# Mutating a minibinder against ribosomal protein bS6

The target is small ribosomal subunit protein bS6, from Bacteria candidate phyla.

Target sequence: MGVNQRRNPMSQYEIAVLYHPDLEVDLTKAEEKVTKLFTSNGGKVVATDNWGKRKLAYTIKKQDHAVYVFYTVELPGEALQKIESTLNITDEVIRYLITKPDLKAIAKAEAAKAEKAKKAAERGDRDDEDDNDSDEA

Starting binder: GIFGRWYMEVYPNVGKIYDEDGEIEIEIERRGKVFNLEIYLPESIAEEFERELPIFLQLLAAWLERKYGEKISVSNLRYEIYPYKEEQ

Computed backbone of the complex, before any changes:
């Protein structure tokens, strides 16, 4: 199998990483670990936005604060599963949120729209109707 | 709690968020400074999701703040949860 014929589509993701608050004074090692996780999975860190230590509205892993860092990363979609699995077991990371701004959400919305149209075509189902949303919108 | 990937499609006033497995879908509508969330998820995970919801919402608020460049906190988020029955 030729590597040359595999064009893994690269997409831009935003990954919020909440680091343990004790790392505020020395985040270097933790960031190296996380960014190396991205790059070793074929990623490229496009931007880093360190918001510093912020108070949490709700505790996470018994912490009242976290160091928030947002990474903009270009990644092949297949890399996300490994990245997520590794972040889940990374002690320095108390939580994360991986977001993708558009393409898969659009495809999913199109699938949901087609499914809604399919149900409308059945007609015999009493309850799927437009009755609720035509009233209020 | 609930870990994983969330795919987000956020336009100026509307958006959609869902987890990688597509079991949880959140429709977002922005009206002024308020973000209204409609959360669709299976009944079987509703209690677990509600337990994690406060943590998820504060992460979402931070993400939205970054995306819009505006101060956004959990108090700007309102939500309704719509459990659905899985196929019997």

The structures and binding outcomes here are all predictions, with no experimental measurements behind them.

Trial 1. Q: Do Arg5Glu, Tyr7Pro and Glu9Met together weaken or strengthen the binder's grip? A: Neither, the predicted grip is essentially unchanged. All three positions, on the binder's first strand, lose steady contact as the pose shifts. Gone are Arg5's salt bridge to target Glu84, Tyr7's packing against target Lys100, and Glu9's against target Ala105 and Ile106. Binder Glu20 also escapes the like charge of target Glu84, which may offset some of the loss. The starting design remains the template.

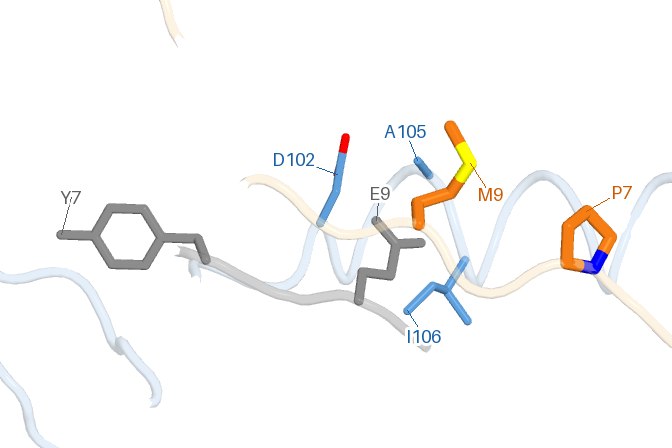
Glu9Met and Tyr7Pro near target Asp102, Ala105 and Ile106, with the old binder laid onto the new pose, old side chains gray, new ones orange and target residues blue. The close-ups each come from a single predicted structure, whose polar contacts are dashed; the text follows the consensus of the predictions, so the two can differ.

Trial 2. Q: What is the expected binding outcome of Gln58Met? A: Probably unchanged binding. On the binder's first helix, Gln58 hydrogen-bonds to the backbone of target Ala57 and Tyr58. Methionine gives up those bonds, still rests against target Leu56 and Ala57, and reaches target Ile60. The added nonpolar contact seems to balance the lost bonds, and the template stays.

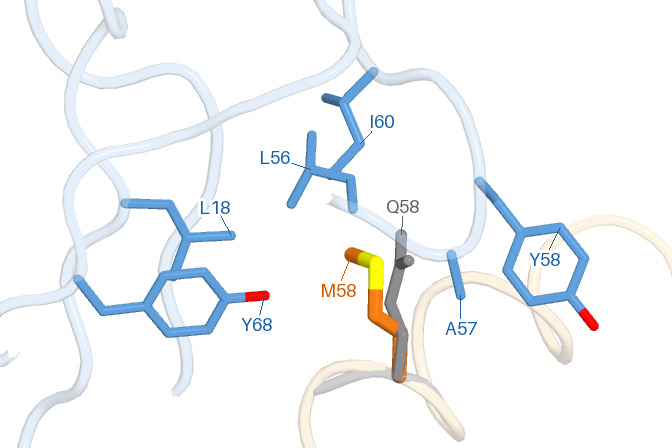
Gln58Met, overlaid on the new pose, beside target Leu56, Ala57, Tyr58 and Ile60.

Trial 3. Q: Does Arg66Lys improve affinity for the target? A: Yes, predicted affinity improves. This helix arginine forms salt bridges with target Glu14 and Asp49 and lies against target Trp51 and Phe70. Lysine keeps all but the Glu14 bridge, while binder Val74 gains contact with target Ala57. These contacts do not clearly explain the improvement. Lys66 joins the template.

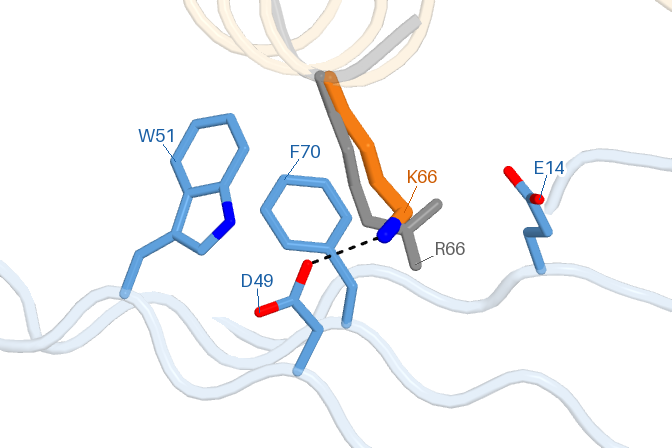
Arg66Lys, overlaid on the new pose, among target Glu14, Asp49, Trp51 and Phe70.

Trial 4. Q: Weaker or stronger: the binder with Ala62Ile? A: Much weaker, by prediction. From the helix, Ala62 sits against target Tyr68. Isoleucine also touches target Trp51 and Phe70, but neighboring contacts rearrange: binder Ile55 leaves target Arg95, and binder Gln58 loses its hold on target Tyr58. The branched side chain may be too bulky for the helix to settle on this aromatic surface. Alanine stays.

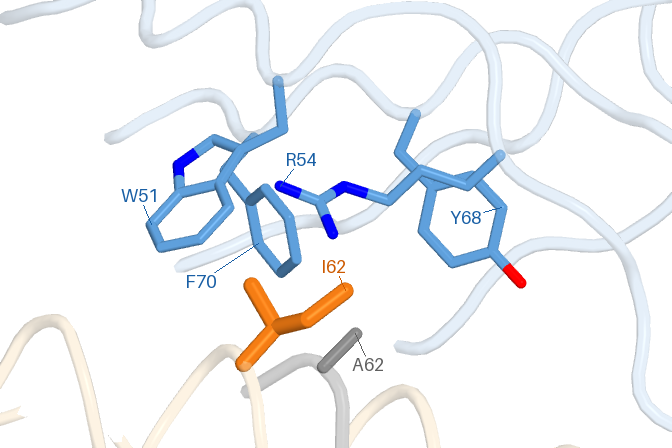
Ala62Ile with target Trp51, Arg54, Tyr68 and Phe70.

Trial 5. Q: Does Gly4Thr impair binding? A: No, it improves predicted binding. In the loop before the binder's first strand, glycine offers only a backbone hydrogen bond to target Ile98. Threonine keeps it, adds a hydrogen bond to target Glu84 and leans on target Tyr96. Elsewhere, binder Phe56 meets target Leu97 and binder Phe3 leaves target Arg95. Having both a hydroxyl and a methyl group probably suits this partly polar spot. Thr4 is carried forward.

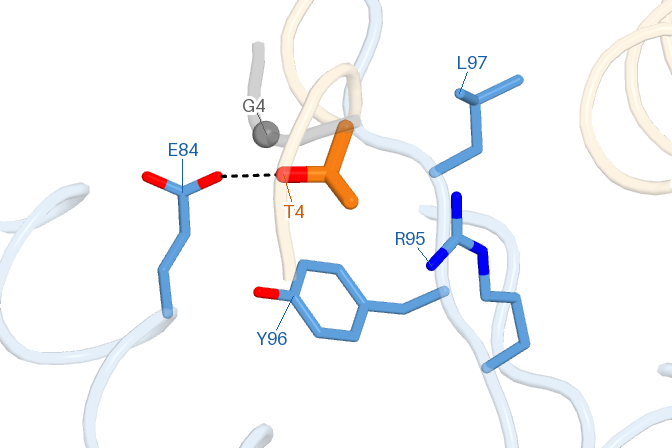
Gly4Thr beside target Glu84, Arg95, Tyr96 and Leu97.

Trial 6. Q: Does Lys66Arg loosen or tighten the grip? A: Neither, the modelled grip is about the same. Arginine restores the helix's salt bridge to target Glu14 and retains the contacts with target Asp49, Trp51 and Phe70. An extra salt bridge need not pay off, and lysine's earlier advantage may depend on its surroundings. The template keeps Lys66.

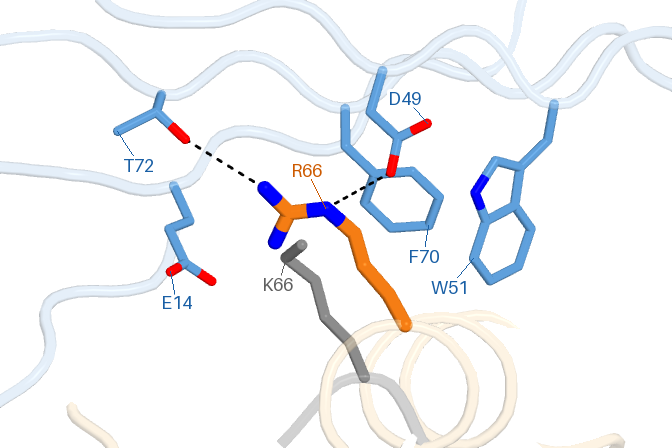
Lys66Arg with target Glu14, Asp49, Trp51 and Phe70.

Trial 7. Q: What should we expect from Tyr11Trp? A: Probably unchanged binding. Tyr11, in a binder loop, touches target Lys108 and Ala109, whereas the larger tryptophan finds no lasting partner. Losing those contacts at no apparent cost suggests they contribute little. The mutation is not kept.

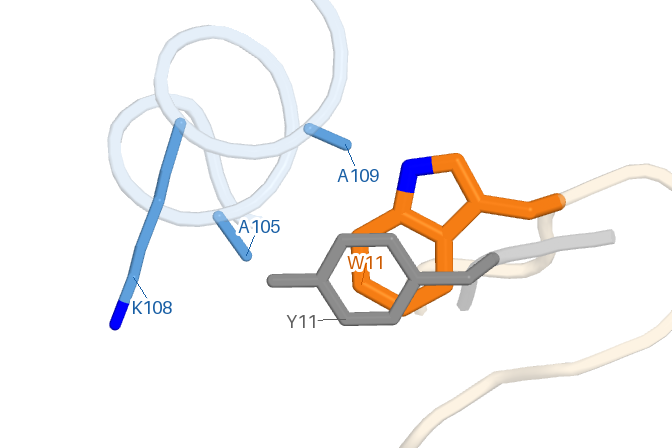
Tyr11Trp near target Ala105, Lys108 and Ala109.

Trial 8. Q: Does Leu59Trp improve the binder's affinity? A: No, predicted affinity drops sharply. This helix leucine nestles among target Leu18, Arg95, Tyr96 and Leu97. Tryptophan contacts only target Leu97 and Thr99, the pose shifts, and binder Trp63 loses its hydrogen bond to target Thr99. The double ring is probably too large for a site that leucine already fills, and Leu59 stays.

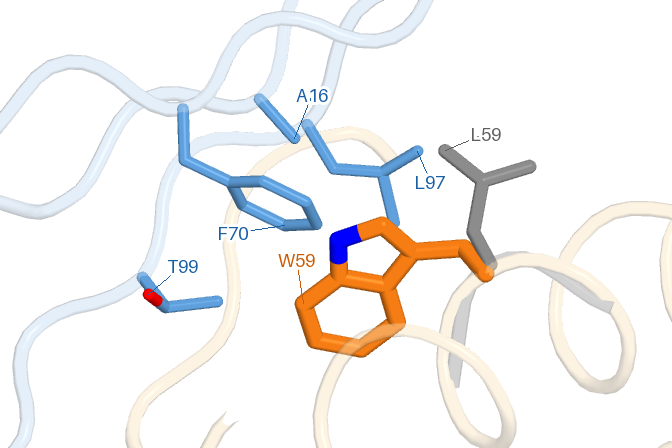
Leu59Trp, overlaid on the new pose, with target Ala16, Phe70, Leu97 and Thr99.

Trial 9. Q: Weaker or stronger: the binder with Glu65Asn? A: Far weaker in the prediction. On the helix, Glu65 lies against target Trp51 and forms a salt bridge with target Arg54. The shorter, neutral asparagine keeps only the Trp51 contact. The binder also moves, separating its Phe56 from target Leu97, so the charge pair may help hold the helix in place. The template retains Glu65.

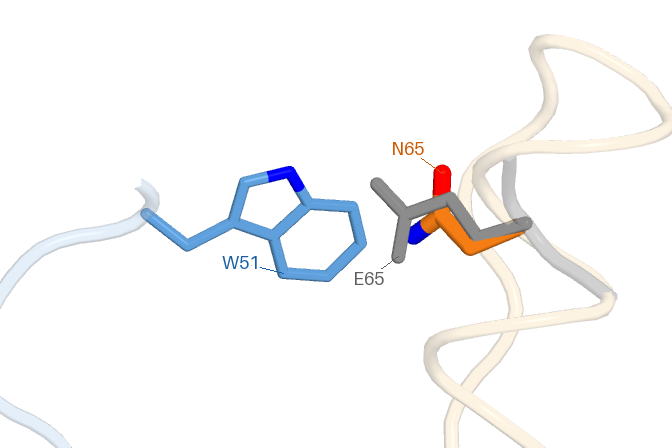
Glu65Asn, overlaid on the new pose, beside target Trp51.

Trial 10. Q: Do Trp6Leu, Glu25Ser and Lys66Arg together impair binding? A: Yes, computed binding is impaired. On the first strand, Leu6 preserves tryptophan's backbone bonds and its contact with target Leu97, though binder Phe56 loses touch with that residue. Position 25, on the binder's third strand, has no steady target contact either way, and Arg66 regains the bridge to target Glu14. Since Lys66Arg alone is neutral, suspicion falls on Trp6Leu, but this trial cannot isolate it. None is kept.

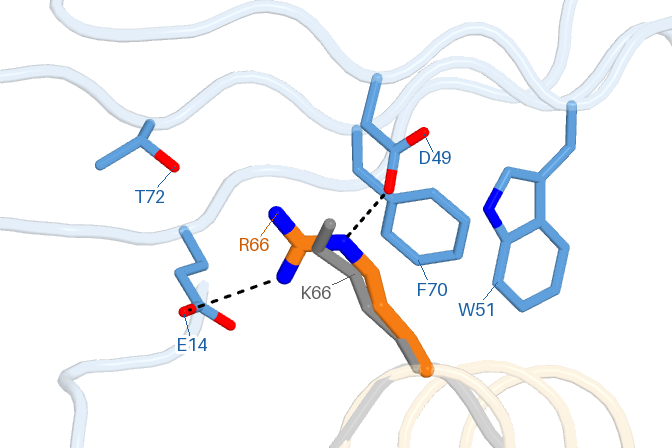
Lys66Arg among target Glu14, Asp49, Trp51, Phe70 and Thr72.

Trial 11. Q: Does Val10Tyr weaken or strengthen the grip? A: Neither, the predicted grip holds steady. Val10, on the binder's first strand, only grazes target Ala105 and Ala109. Tyrosine reaches target Ile106 instead, apparently a contact of little consequence. The template is unchanged.

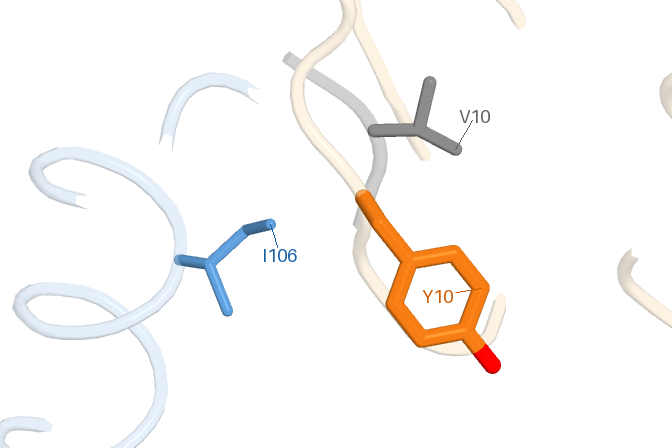
Val10Tyr next to target Ile106.

Trial 12. Q: What is the expected outcome of Gln58Ile? A: Probably improved binding. The helix gives up glutamine's hydrogen bonds to the target loop's backbone, while isoleucine keeps contact with target Leu56 and Tyr58 and adds target Ile60. Methionine also reaches Ile60 in trial 2, on an earlier template and without benefit. The gain may therefore come from isoleucine's branched shape and its contact with the tyrosine, beyond simply being nonpolar. Ile58 enters the template.

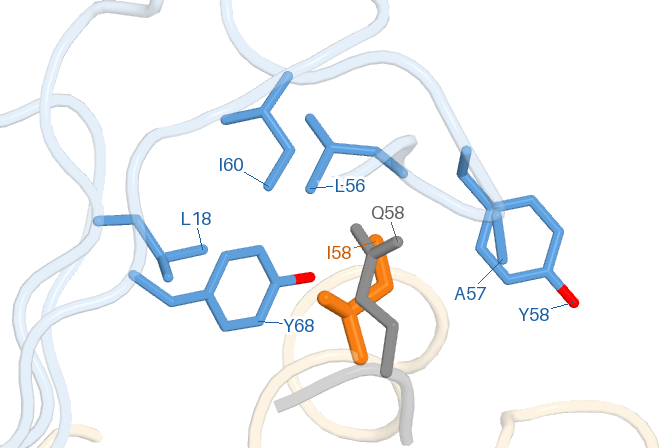
Gln58Ile beside target Leu56, Ala57, Tyr58 and Ile60.

Trial 13. Q: Does Trp6Leu on its own improve affinity? A: No, modelled affinity drops. Both side chains touch target Leu97, and the strand keeps its backbone hydrogen bonds to target Ile98 and Lys100. The partners alone do not explain the loss, though leucine may cover less surface than tryptophan's broad ring. Trp6 stays.

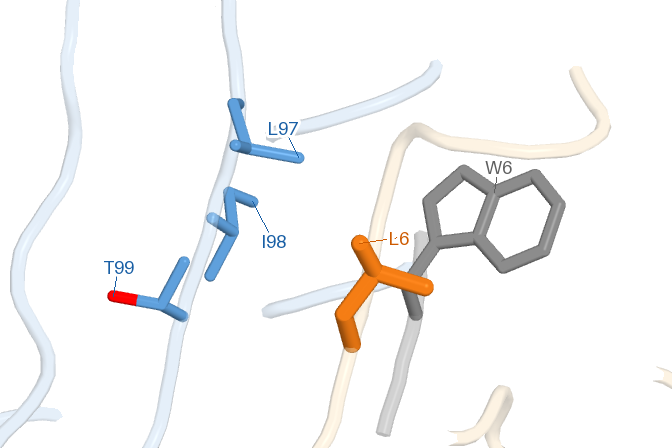
Trp6Leu with target Leu97, Ile98 and Thr99.

Trial 14. Q: Weaker or stronger: the binder with Glu9Asn, Ile55Ala and Glu87Ser? A: Stronger, as computed. On the first strand, Glu9 sits near the like charge of target Asp102, while Asn9 makes no steady contact. On the helix, Ala55 keeps isoleucine's contact with target Arg95 but drops target Ile60, and binder Leu59 gains contact with that arginine. Binder loop position 87 has no steady partner before or after. Relief of charge repulsion is plausible, but no single mutation can take the credit. All three are carried forward.

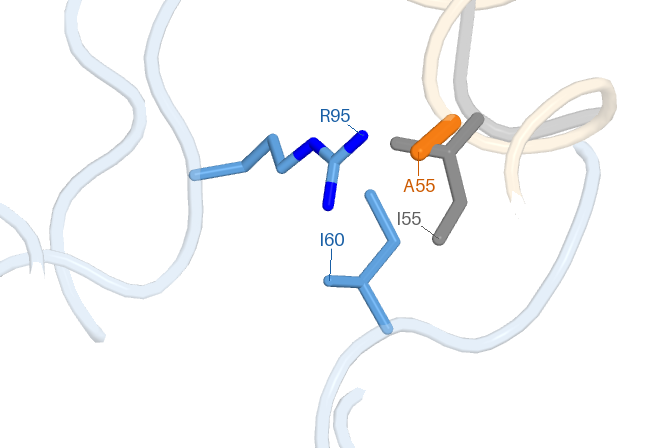
Ile55Ala with target Ile60 and Arg95.

Trial 15. Q: Does Ile58Asn impair binding? A: Yes, predicted binding is severely impaired. Asparagine restores the helix's hydrogen bonds to the backbone of target Ala57 and Tyr58, but of isoleucine's three packing partners it keeps only target Leu56. Those bonds apparently cannot replace a snug nonpolar fit against target Tyr58 and Ile60. The template keeps Ile58.

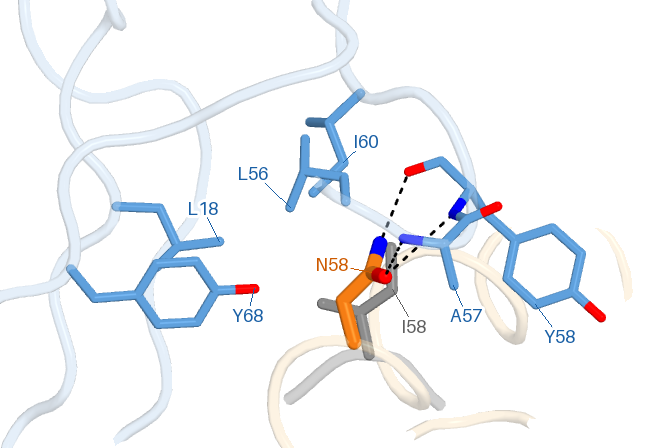
Ile58Asn beside target Leu56, Ala57, Tyr58 and Ile60.

Trial 16. Q: On the current template, does Trp6Leu weaken or strengthen the grip? A: It again weakens the predicted grip. The strand's contact with target Leu97 and its backbone bonds to target Ile98 and Lys100 all survive. Seeing the same loss on another template supports the idea that tryptophan's size or shape matters. The mutation is dropped.

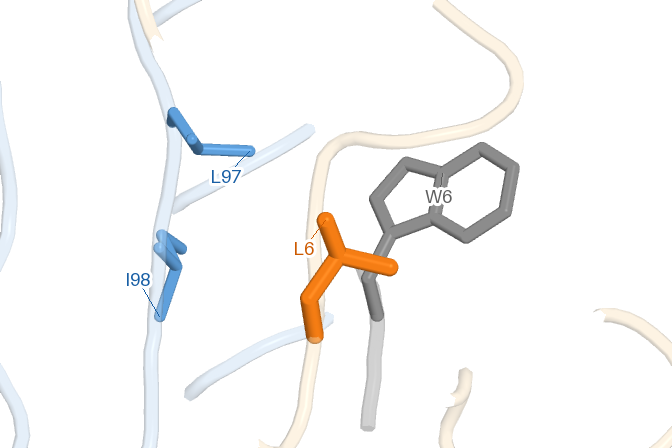
Trp6Leu next to target Leu97 and Ile98.

Trial 17. Q: What is the expected binding outcome of Trp6Gln? A: Probably greatly diminished binding. Glutamine merely brushes target Ile98, losing tryptophan's packing against target Leu97 and both backbone bonds. The pose shifts, and binder Met8 loses its backbone bond to target Asp102. Since leucine preserves the strand pairing and glutamine does not, a nonpolar side chain here may help seat the strand. Trp6 remains.

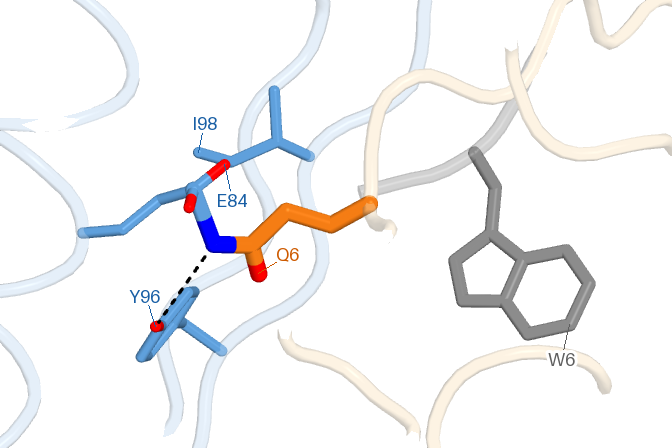
Trp6Gln, overlaid on the new pose, with target Glu84, Tyr96 and Ile98.

The best design overall is the template from trial 14, which is predicted to bind far better than the start. It carries Gly4Thr, Glu9Asn, Ile55Ala, Gln58Ile, Arg66Lys and Glu87Ser.

Final binder: GIFTRWYMNVYPNVGKIYDEDGEIEIEIERRGKVFNLEIYLPESIAEEFERELPAFLILLAAWLEKKYGEKISVSNLRYEIYPYKESQ

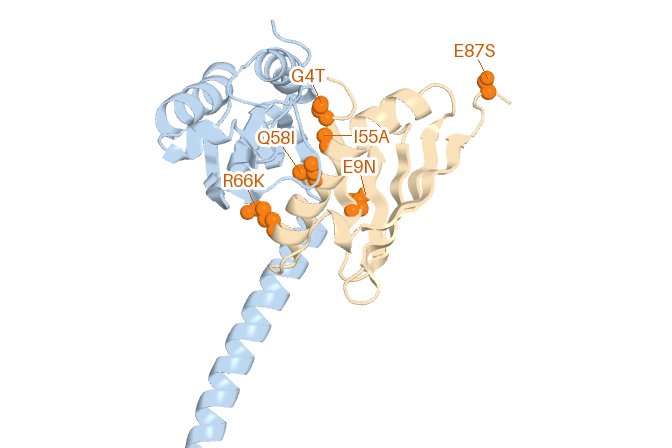
The whole final complex, with the target pale blue, the binder pale orange and side chains that differ from the start as orange spheres.

The predictions favor a binder that holds this target with a strand and a helix. Binder Thr4, Trp6 and Met8 make backbone hydrogen bonds along target Ile98, Lys100 and Asp102. Position 4 does better with threonine, which engages target Glu84 and Tyr96, and position 6 with a large aromatic side chain against target Leu97. Larger rings at binder positions 10 and 11 bring no predicted gain.

On the helix, they favor nonpolar side chains of well-matched size: branched Ile58 against the target's Leu56, Tyr58 and Ile60, medium-sized Leu59 against its Leu18 and Leu97, and small Ala62 against its Tyr68 and Phe70. Complementary charges complete the surface, with binder Glu65 facing target Arg54, and binder Lys66 pairing with both target Glu14 and Asp49 in the final model.

The changes to avoid, by these predictions, are extra bulk at binder positions 59 and 62, a smaller or polar replacement for Trp6, a short polar residue at 58, and a short neutral one in place of Glu65.